Interviewer: What is the target?

Designer: A response regulator from Terasakiella, possibly just one domain of it. The site combines a helical face, an acidic pocket and neighboring loops. All structures and binding effects here are computed, not measured in a laboratory.

Interviewer: The target sequence is MTKILLVDDDEQIRFAMSEILGSHGYHVRVAENGIQAGQILNDENVDVVLLDIFMPECDGFETIGNIRQNHPDLKIIAMSGYGDSEFEPLRYAKTLGADDALAKPFSAEQMVEMLVRFGCSGKP

The starting design, a 67-residue minibinder, is PPKKIYIVLIRVDGKRSVEVFDEKEKALKEMEEQAESATKIFGLELDADSPDAKRIVSALRRMVENQ

A model of the two together, with the target as the first chain:
């Protein structure tokens, strides 16, 4: 079963995303910041990190860089903020080590399709 | 009933809100109107008839009421 680490500082987002991913057969761990994310990654195997780069109390770009430095092969998908007409934050996230990005708003289908492209299928 | 719903989660000055729209354009307009003042904006599209959609919306609204 694919294990996802979801990193977002907002409890509503962690809840909604965990429910959706769970219903598609993913096992979800949640972290509210980069420090918690690092602790989980040190203690557990995770197949993919799904991370909101716009966390006002924590630098999402710094978090991506730290995860990549400590886990060179871990798949990282960044989620961007609304209104980025040029996708420059998504491009910058990829420069720091994210493997791909989801532009908000996105559908559950778009999220699952991206996970499947990384070989991370949910279960029937 | 609409085929899709669009959940918009917004945080402004530490206060959370959840709005649900049955049209994507209305959801995008709300997100655009809040973009400069919000510290968090999240938009998500779900099938309206999904068992998860009703449960998730209800729980999100309760979380806003309990803040």
């Amino acid at each position: 079963m694919t294990k996802i680490l979801l990193v977002d500082d907002d409890e509503q987002i962690r809840f909604a995303m965990s429910e959706i991913l769970g219903s598609h057969g993913y096992h979800v761990r949640v972290a509210e910041n980069g420090i918690q994310a690092g602790q989980i990654l040190n203690d557990e195997n995770v197949d993919v990190v799904l991370l909101d780069i716009f966390m006002p109390e924590c630098d999402g770009f710094e978090t991506i860089g730290n995860i990549r430095q400590n886990h060179p092969d871990l798949k990282i998908i960044a989620m961007s903020g609304y209104g980025d007409s040029e996708f420059e934050p998504l491009r910058y996230a990829k420069t720091l080590g994210a493997d791909d990005a989801l532009a908000k708003p996105f559908s559950a289908e778009q999220m699952v399709e991206m996970l499947v492209r990384f070989g991370c299928s949910g279960k029937p | 009933p609409p085929k899709k719903i669009y959940i918009v989660l917004i945080r402004v000055d530490g206060k959370r809100s959840v709005e649900v729209f049955d049209e994507k354009e209305k959801a995008l307009k709300e997100m655009e109107e809040q973009a400069e003042s919000a510290t968090k904006i999240f938009g998500l599209e779900l099938d309206a008839d999904s068992p998860d959609a009703k449960r998730i919306v209800s729980a999100l609204r309760r979380m806003v009421e309990n803040q």

How do they meet?

Designer: The binder's third strand runs along the target's Lys104 to Ala108, with binder Lys40 in the acidic pocket and Phe42 among nonpolar side chains. Its second helix covers the target helix from Glu11 to Ser23, and its first lies by target Tyr82 and Pro105.

Interviewer: How would the binder mutations R11A, E32Q and L44M change the interaction?

Designer: They are predicted to weaken it. Ala11 gives up arginine's salt bridges to target Asp9 and Asp10, a plausible cost. Gln32 still rests on target Tyr82, and Met44 extends its reach to target Met17, Ala108 and Met111, but the mutant as a whole doesn't benefit.

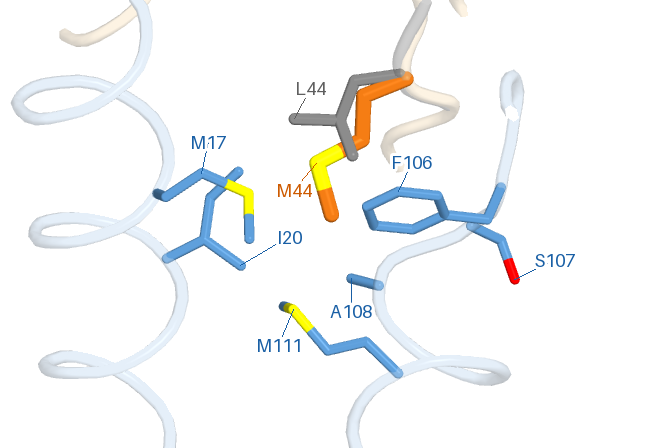
L44M near target Met17, Ile20, Phe106 and Met111, with the old side chain gray, the new one orange and target residues blue. Throughout, dashed lines are the polar contacts of just the one model drawn; a bond that most other predictions lack is treated as absent in the text.

Interviewer: Is the R11Y, M31F mutant an upgrade or a downgrade?

Designer: A predicted downgrade. Neutral Tyr11 also forfeits those salt bridges, suggesting that this acidic loop prefers a positive partner. Phe31 adds contact with target Lys104, but binder Ile41 loses its backbone hydrogen bond to that residue, so either mutation could be responsible.

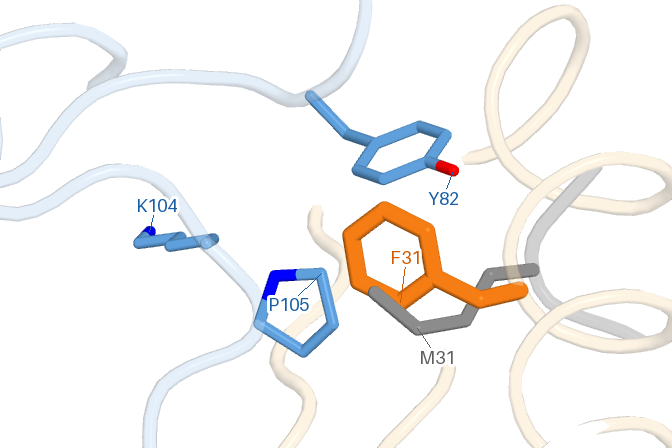
M31F beside target Tyr82, Lys104 and Pro105.

Interviewer: Do K24R and L28I reduce the binder's hold?

Designer: No, the predicted hold becomes firmer, and this mutant becomes the incumbent, the best design so far. In the first helix, Arg24 just reaches target Pro105, where lysine had no steady contact. Ile28 keeps Pro105 but leaves target Tyr82, which binder Ala35 now meets. The helix may sit better, though I can't credit either mutation alone.

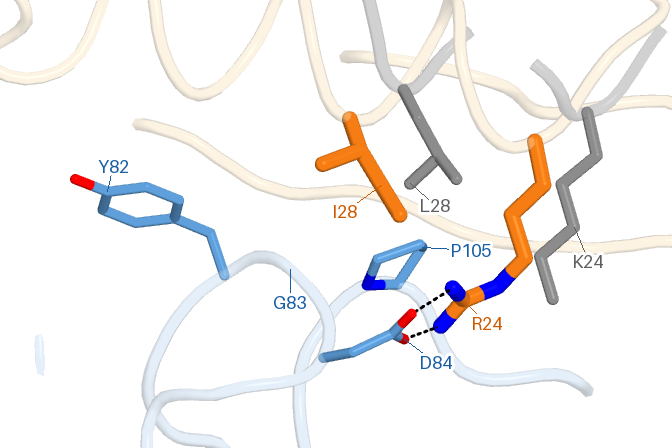
L28I and K24R near target Tyr82 and Pro105.

Interviewer: What would R16Q, A35K and G43A do to the interaction?

Designer: They likely wouldn't change the predicted binding, so the incumbent stays. Gln16 trades a salt bridge with target Asp10 for hydrogen bonds to Asp10 and Gln12. Lys35 loses target Tyr82, and Ala43 rests on target Pro105 in place of glycine's backbone bond to Phe106. Gains and losses may cancel.

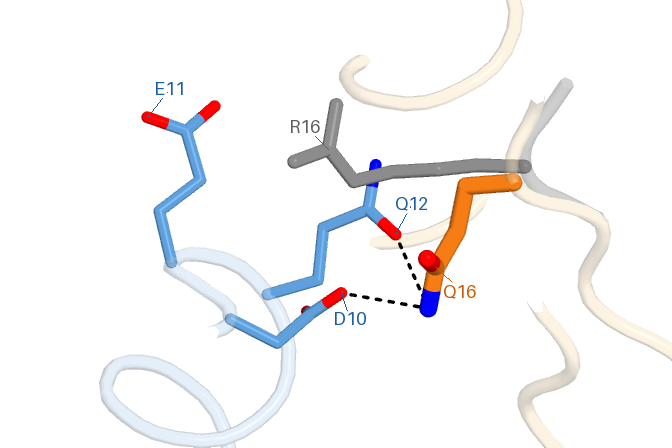
R16Q beside target Asp10, Glu11 and Gln12.

Interviewer: Is F42V with R55Y a step up or down?

Designer: A large step down in the predictions. Phe42 fills a pocket lined by target Ile13, Met17, Asp52, Met79, Lys104 and Phe106. Valine reaches only Ile13 and Lys104, probably leaving a cavity. Tyr55 also replaces a salt bridge to target Glu19 with packing against Phe15 and Glu19.

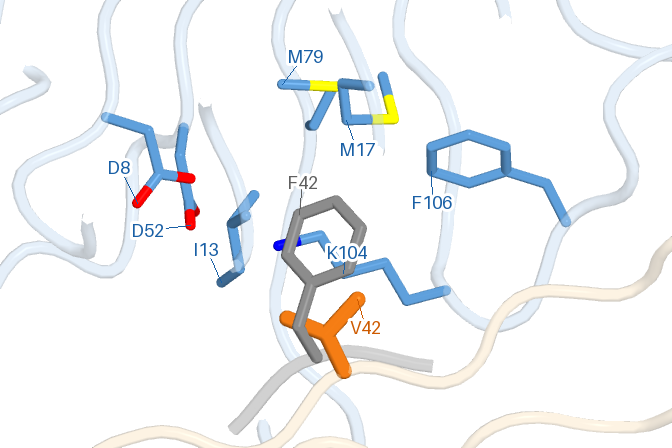
F42V among target Ile13, Met17, Met79, Lys104 and Phe106.

Interviewer: Do L9G and R24K loosen the hold?

Designer: Yes, the predicted hold is greatly reduced. Leu9 covers target Gln12 and Ile13, whereas glycine has no side chain to offer and may destabilize the binder's first strand. Returning to Lys24 also removes the light touch on target Pro105.

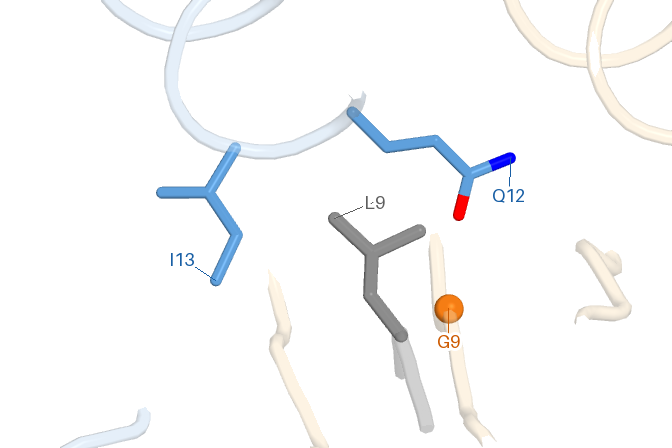
L9G beside target Gln12 and Ile13.

Interviewer: How would R16Y, A35R and E45P affect binding?

Designer: They are predicted to weaken it severely, and no reliable bound arrangement emerges. In the incumbent, Arg16 pairs with target Asp10, Ala35 meets target Tyr82, and Glu45 bonds backbone to backbone with target Phe106. Proline lacks an amide hydrogen and suits strands poorly, so it is a suspect, though an unproven one.

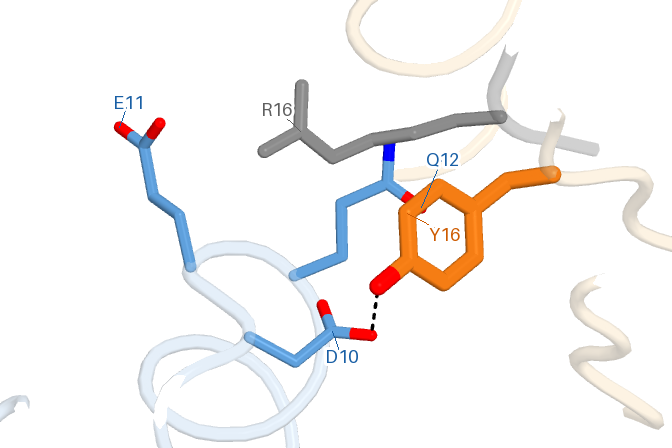
R16Y near target Asp10, Glu11 and Gln12.

Interviewer: Upgrade or downgrade for E45Y, L46M and I56Y?

Designer: A steep predicted downgrade, again with no trustworthy placement of the binder. The incumbent's Glu45 lies along target Phe106 and Ser107, while Leu46 and Ile56 both press on target Ile20. A bulky tyrosine at 56 might crowd the target helix, but there are no dependable new contacts to judge by.

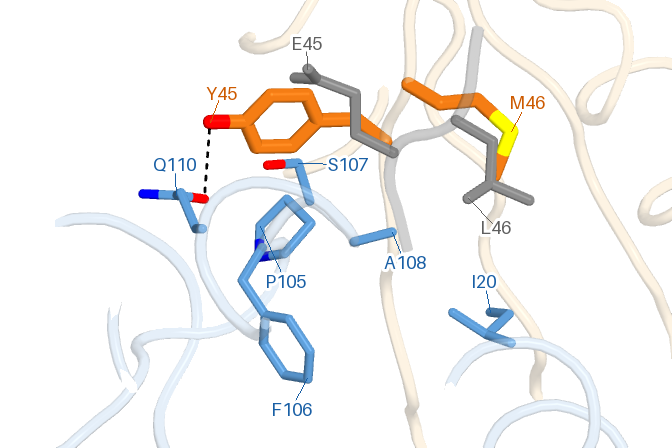
E45Y and L46M near target Ile20, Phe106 and Ser107.

Interviewer: Is the hold reduced by L9N and V64L?

Designer: Yes, sharply, according to the prediction. Asn9 hydrogen bonds to target Gln12 but gives up leucine's packing on Gln12 and Ile13. Leu64 only grazes Gln12, as valine does. Together with the glycine mutant, this suggests that position 9 needs nonpolar bulk.

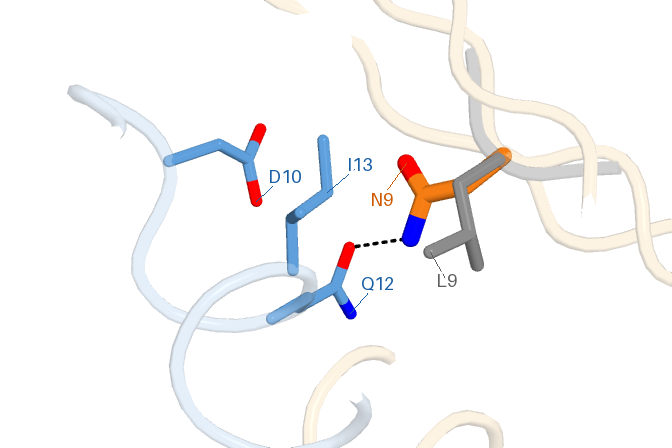
L9N beside target Asp10, Gln12 and Ile13.

Interviewer: What effect would I41A and L44F have?

Designer: A weaker interaction is expected. Ala41 loses isoleucine's packing against target Phe54 and Tyr82, along with the backbone bond to Lys104. Phe44 keeps target Ile20 but exchanges Phe106 for Ala16. Shrinking one side chain and enlarging the other may unseat the third strand.

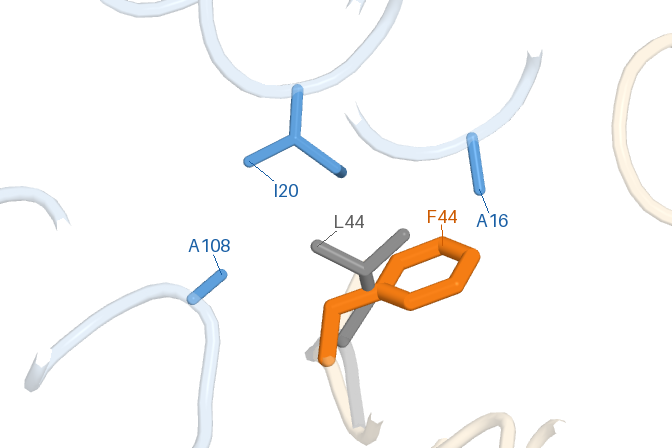
L44F near target Ala16, Ile20 and Ala108, with the old binder laid onto the new pose.

Interviewer: Is the mutant with A35Y and T39E better or worse?

Designer: Better in the predictions, and it is the new incumbent. Tyr35 lightly touches target Phe54 and Tyr82, where alanine packed against Tyr82. Glu39 keeps threonine's faint contact with target Phe54 and drops Pro56. These marginal contacts don't explain the gain.

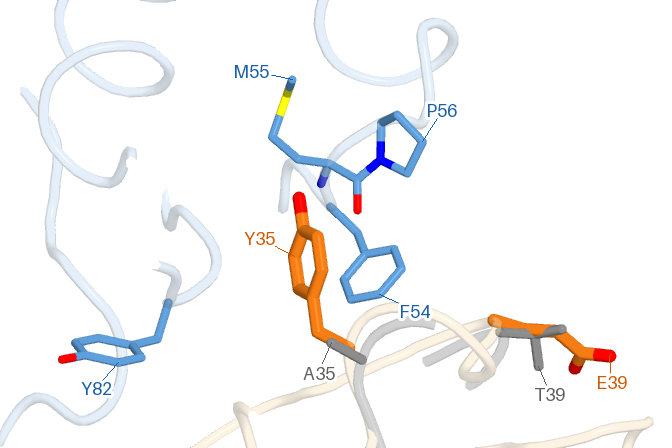
A35Y and T39E near target Phe54, Pro56 and Tyr82.

Interviewer: Do K40T and L60K weaken the grip?

Designer: Yes, the predicted grip is far weaker, and the binder's position becomes uncertain. Lys40 forms salt bridges with target Asp8, Asp9 and Asp52, which short, neutral threonine cannot replace. Lys60 puts a charge where leucine lies against target Gln12 and Ala16. Either could be costly.

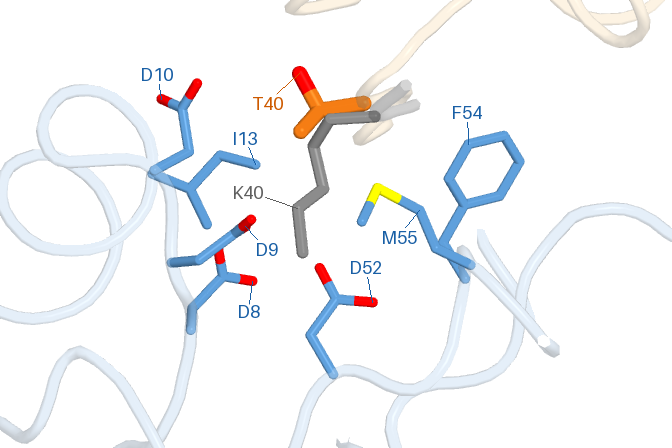
K40T near target Asp8, Asp9 and Asp52.

Interviewer: How would F42M, L46A and I56T alter the interaction?

Designer: They would greatly weaken it, by the modelling. Met42 keeps much of the pocket but misses target Met17 and Asp52. Ala46 loses target Ile20, and Thr56 keeps target Ala16 while losing Glu19 and Ile20. Thinner nonpolar packing, especially around Ile20, is a likely reason.

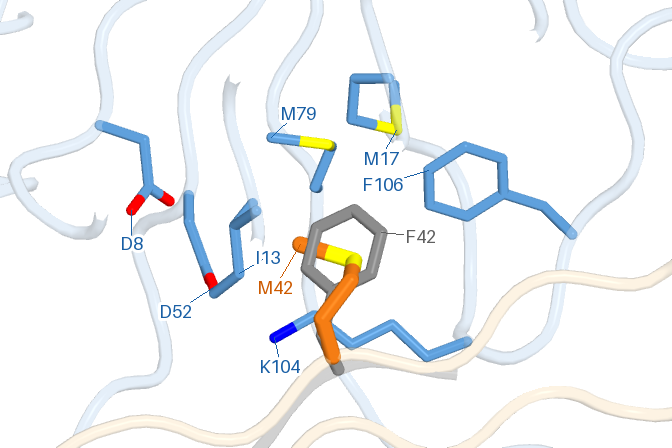
F42M among target Ile13, Met17, Met79 and Phe106.

Interviewer: Are R16M and I28F an upgrade or a downgrade?

Designer: Neither; a predicted sideways move, and the incumbent stays. Met16 lies against target Asp10 and Gln12 without arginine's salt bridge, which suggests that bridge is dispensable. Phe28 meets target Tyr82 and Pro105, just as isoleucine does in this incumbent.

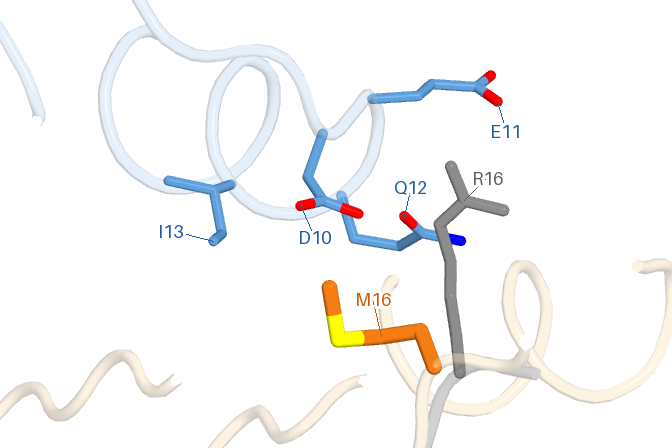
R16M beside target Asp10, Gln12 and Ile13.

Interviewer: Does R16Q with A38P reduce the hold?

Designer: Yes, the computed hold is reduced. Gln16 hydrogen bonds to target Gln12 and loses the bridge to Asp10. Pro38 brushes target Phe54, as alanine does. Since R16Q appears in an earlier neutral mutant, proline may be straining the binder's loop, though the two backgrounds differ.

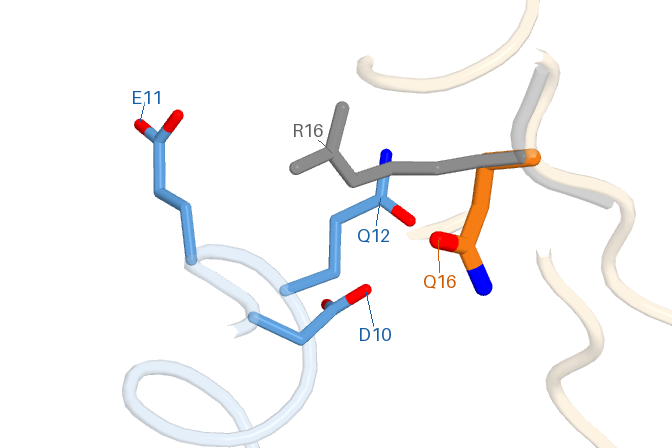
R16Q near target Asp10, Glu11 and Gln12.

Interviewer: What would E32K and Y35L change?

Designer: Probably little in predicted binding, so neither is kept. Lys32 still rests on target Tyr82 but lacks glutamate's hydrogen bond to it. Leu35 skims target Phe54 and Tyr82 as tyrosine does, and also Gly83. This edge of the interface seems tolerant.

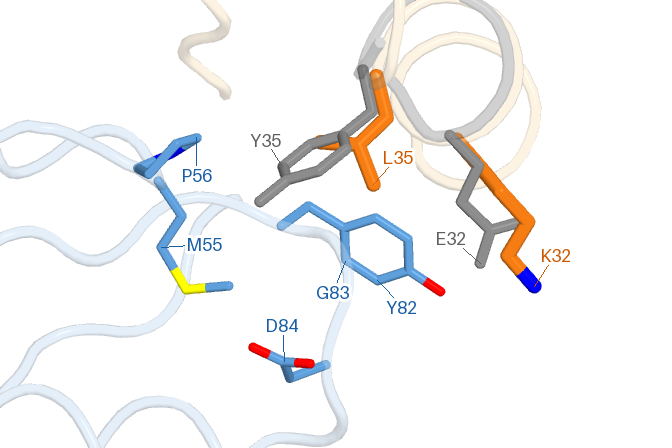
Y35L and E32K near target Pro56, Tyr82 and Gly83.

Interviewer: Where does the mutant with R16M, L44I and D52L stand?

Designer: It is a predicted upgrade and becomes the incumbent. Binder Leu52 replaces aspartate's hydrogen bond to target Ser23 with packing across Glu19, Ile20 and Ser23. Ile44 retains target Ile20 and Phe106, and its neighbor Glu45 gains a backbone bond to target Ala108. Met16 again trades the salt bridge for packing. Covering more of Ile20 and removing a negative charge near Glu19 could both help, but no mutation is tested alone.

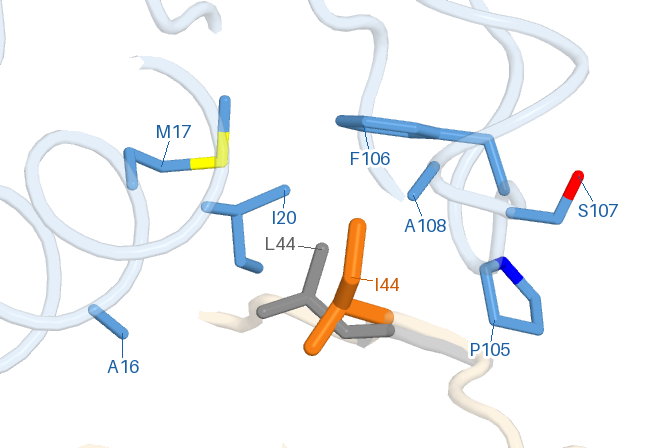
L44I among target Ala16, Met17, Ile20 and Phe106.

Interviewer: Do E32K and F42Y lessen the hold?

Designer: Yes, the predicted hold is reduced. Tyr42 gains a hydrogen bond to target Asp8 but loses Met17, and binder Ile44 comes away from target Ile20 and Phe106. Lys32 settles against target Tyr82, which glutamate only brushes here. E32K appears in a neutral mutant, so I suspect the added hydroxyl fits the pocket poorly.

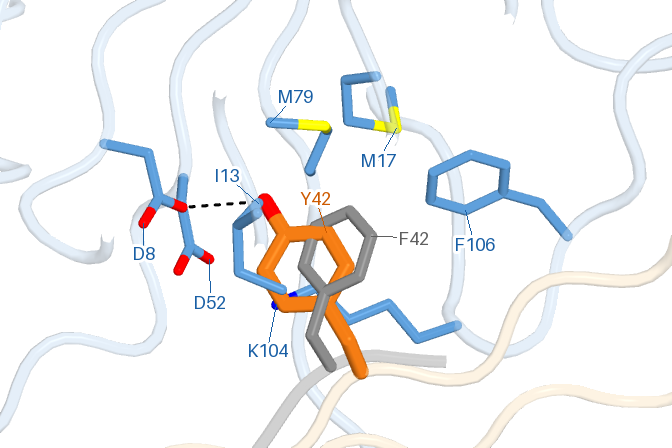
F42Y among target Asp8, Ile13, Met17 and Phe106.

Interviewer: How would E32L and I56A change the interaction?

Designer: They are expected to weaken it. Leu32 makes fuller contact with target Tyr82, but Ala56 loses isoleucine's packing against target Ala16, Glu19 and Ile20. Alanine is probably too short to reach that helix.

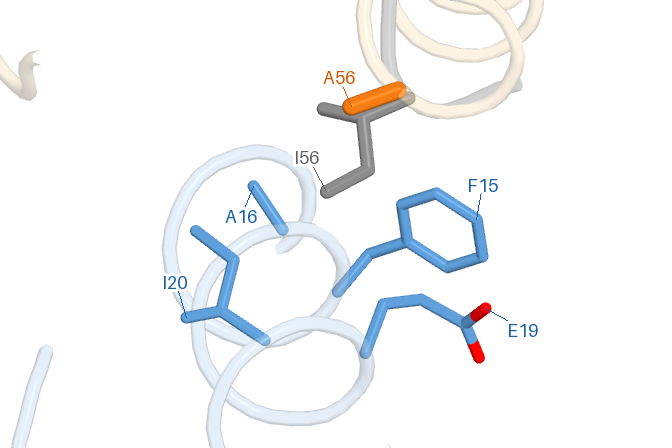
I56A facing target Phe15, Ala16, Glu19 and Ile20.

Interviewer: Which design is best overall?

Designer: The incumbent carrying R16M, K24R, L28I, A35Y, T39E, L44I and D52L. It is predicted to bind far better than the start, with a confidently modelled interface.

Its sequence is PPKKIYIVLIRVDGKMSVEVFDEREKAIKEMEEQYESAEKIFGIELDADSPLAKRIVSALRRMVENQ

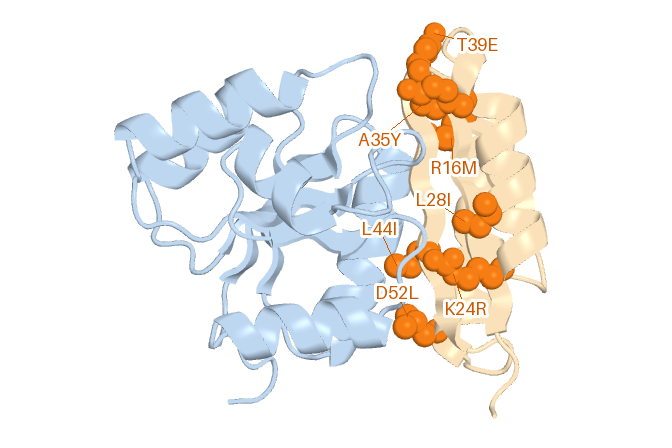
The final complex, with the target pale blue, the binder pale orange and side chains that differ from the start as orange spheres.

Interviewer: What does this target want from a binder?

Designer: The predictions favor positive side chains facing its acidic residues: binder Lys40 for target Asp8, Asp9 and Asp52, and binder Arg11 for target Asp9 and Asp10. They favor phenylalanine at 42 to fill the adjoining pocket, on a strand whose Ile41, Gly43 and Glu45 hydrogen bond to the target from Lys104 to Ala108.

They also favor aliphatic side chains against the target helix: binder Ile44, Leu46, Leu52 and Ile56 around target Ile20, and binder Leu9 and Leu60 by target Gln12. Binder positions 16, 28, 32 and 35 look more flexible in what they accept.

Because the mutations come in groups, individual blame is an inference. Still, the predictions argue against removing the charge at 11 or 40, shrinking or adding polarity at 9, 42 or 56, placing bulky rings at 44 or 56, and putting proline in or just before the third strand.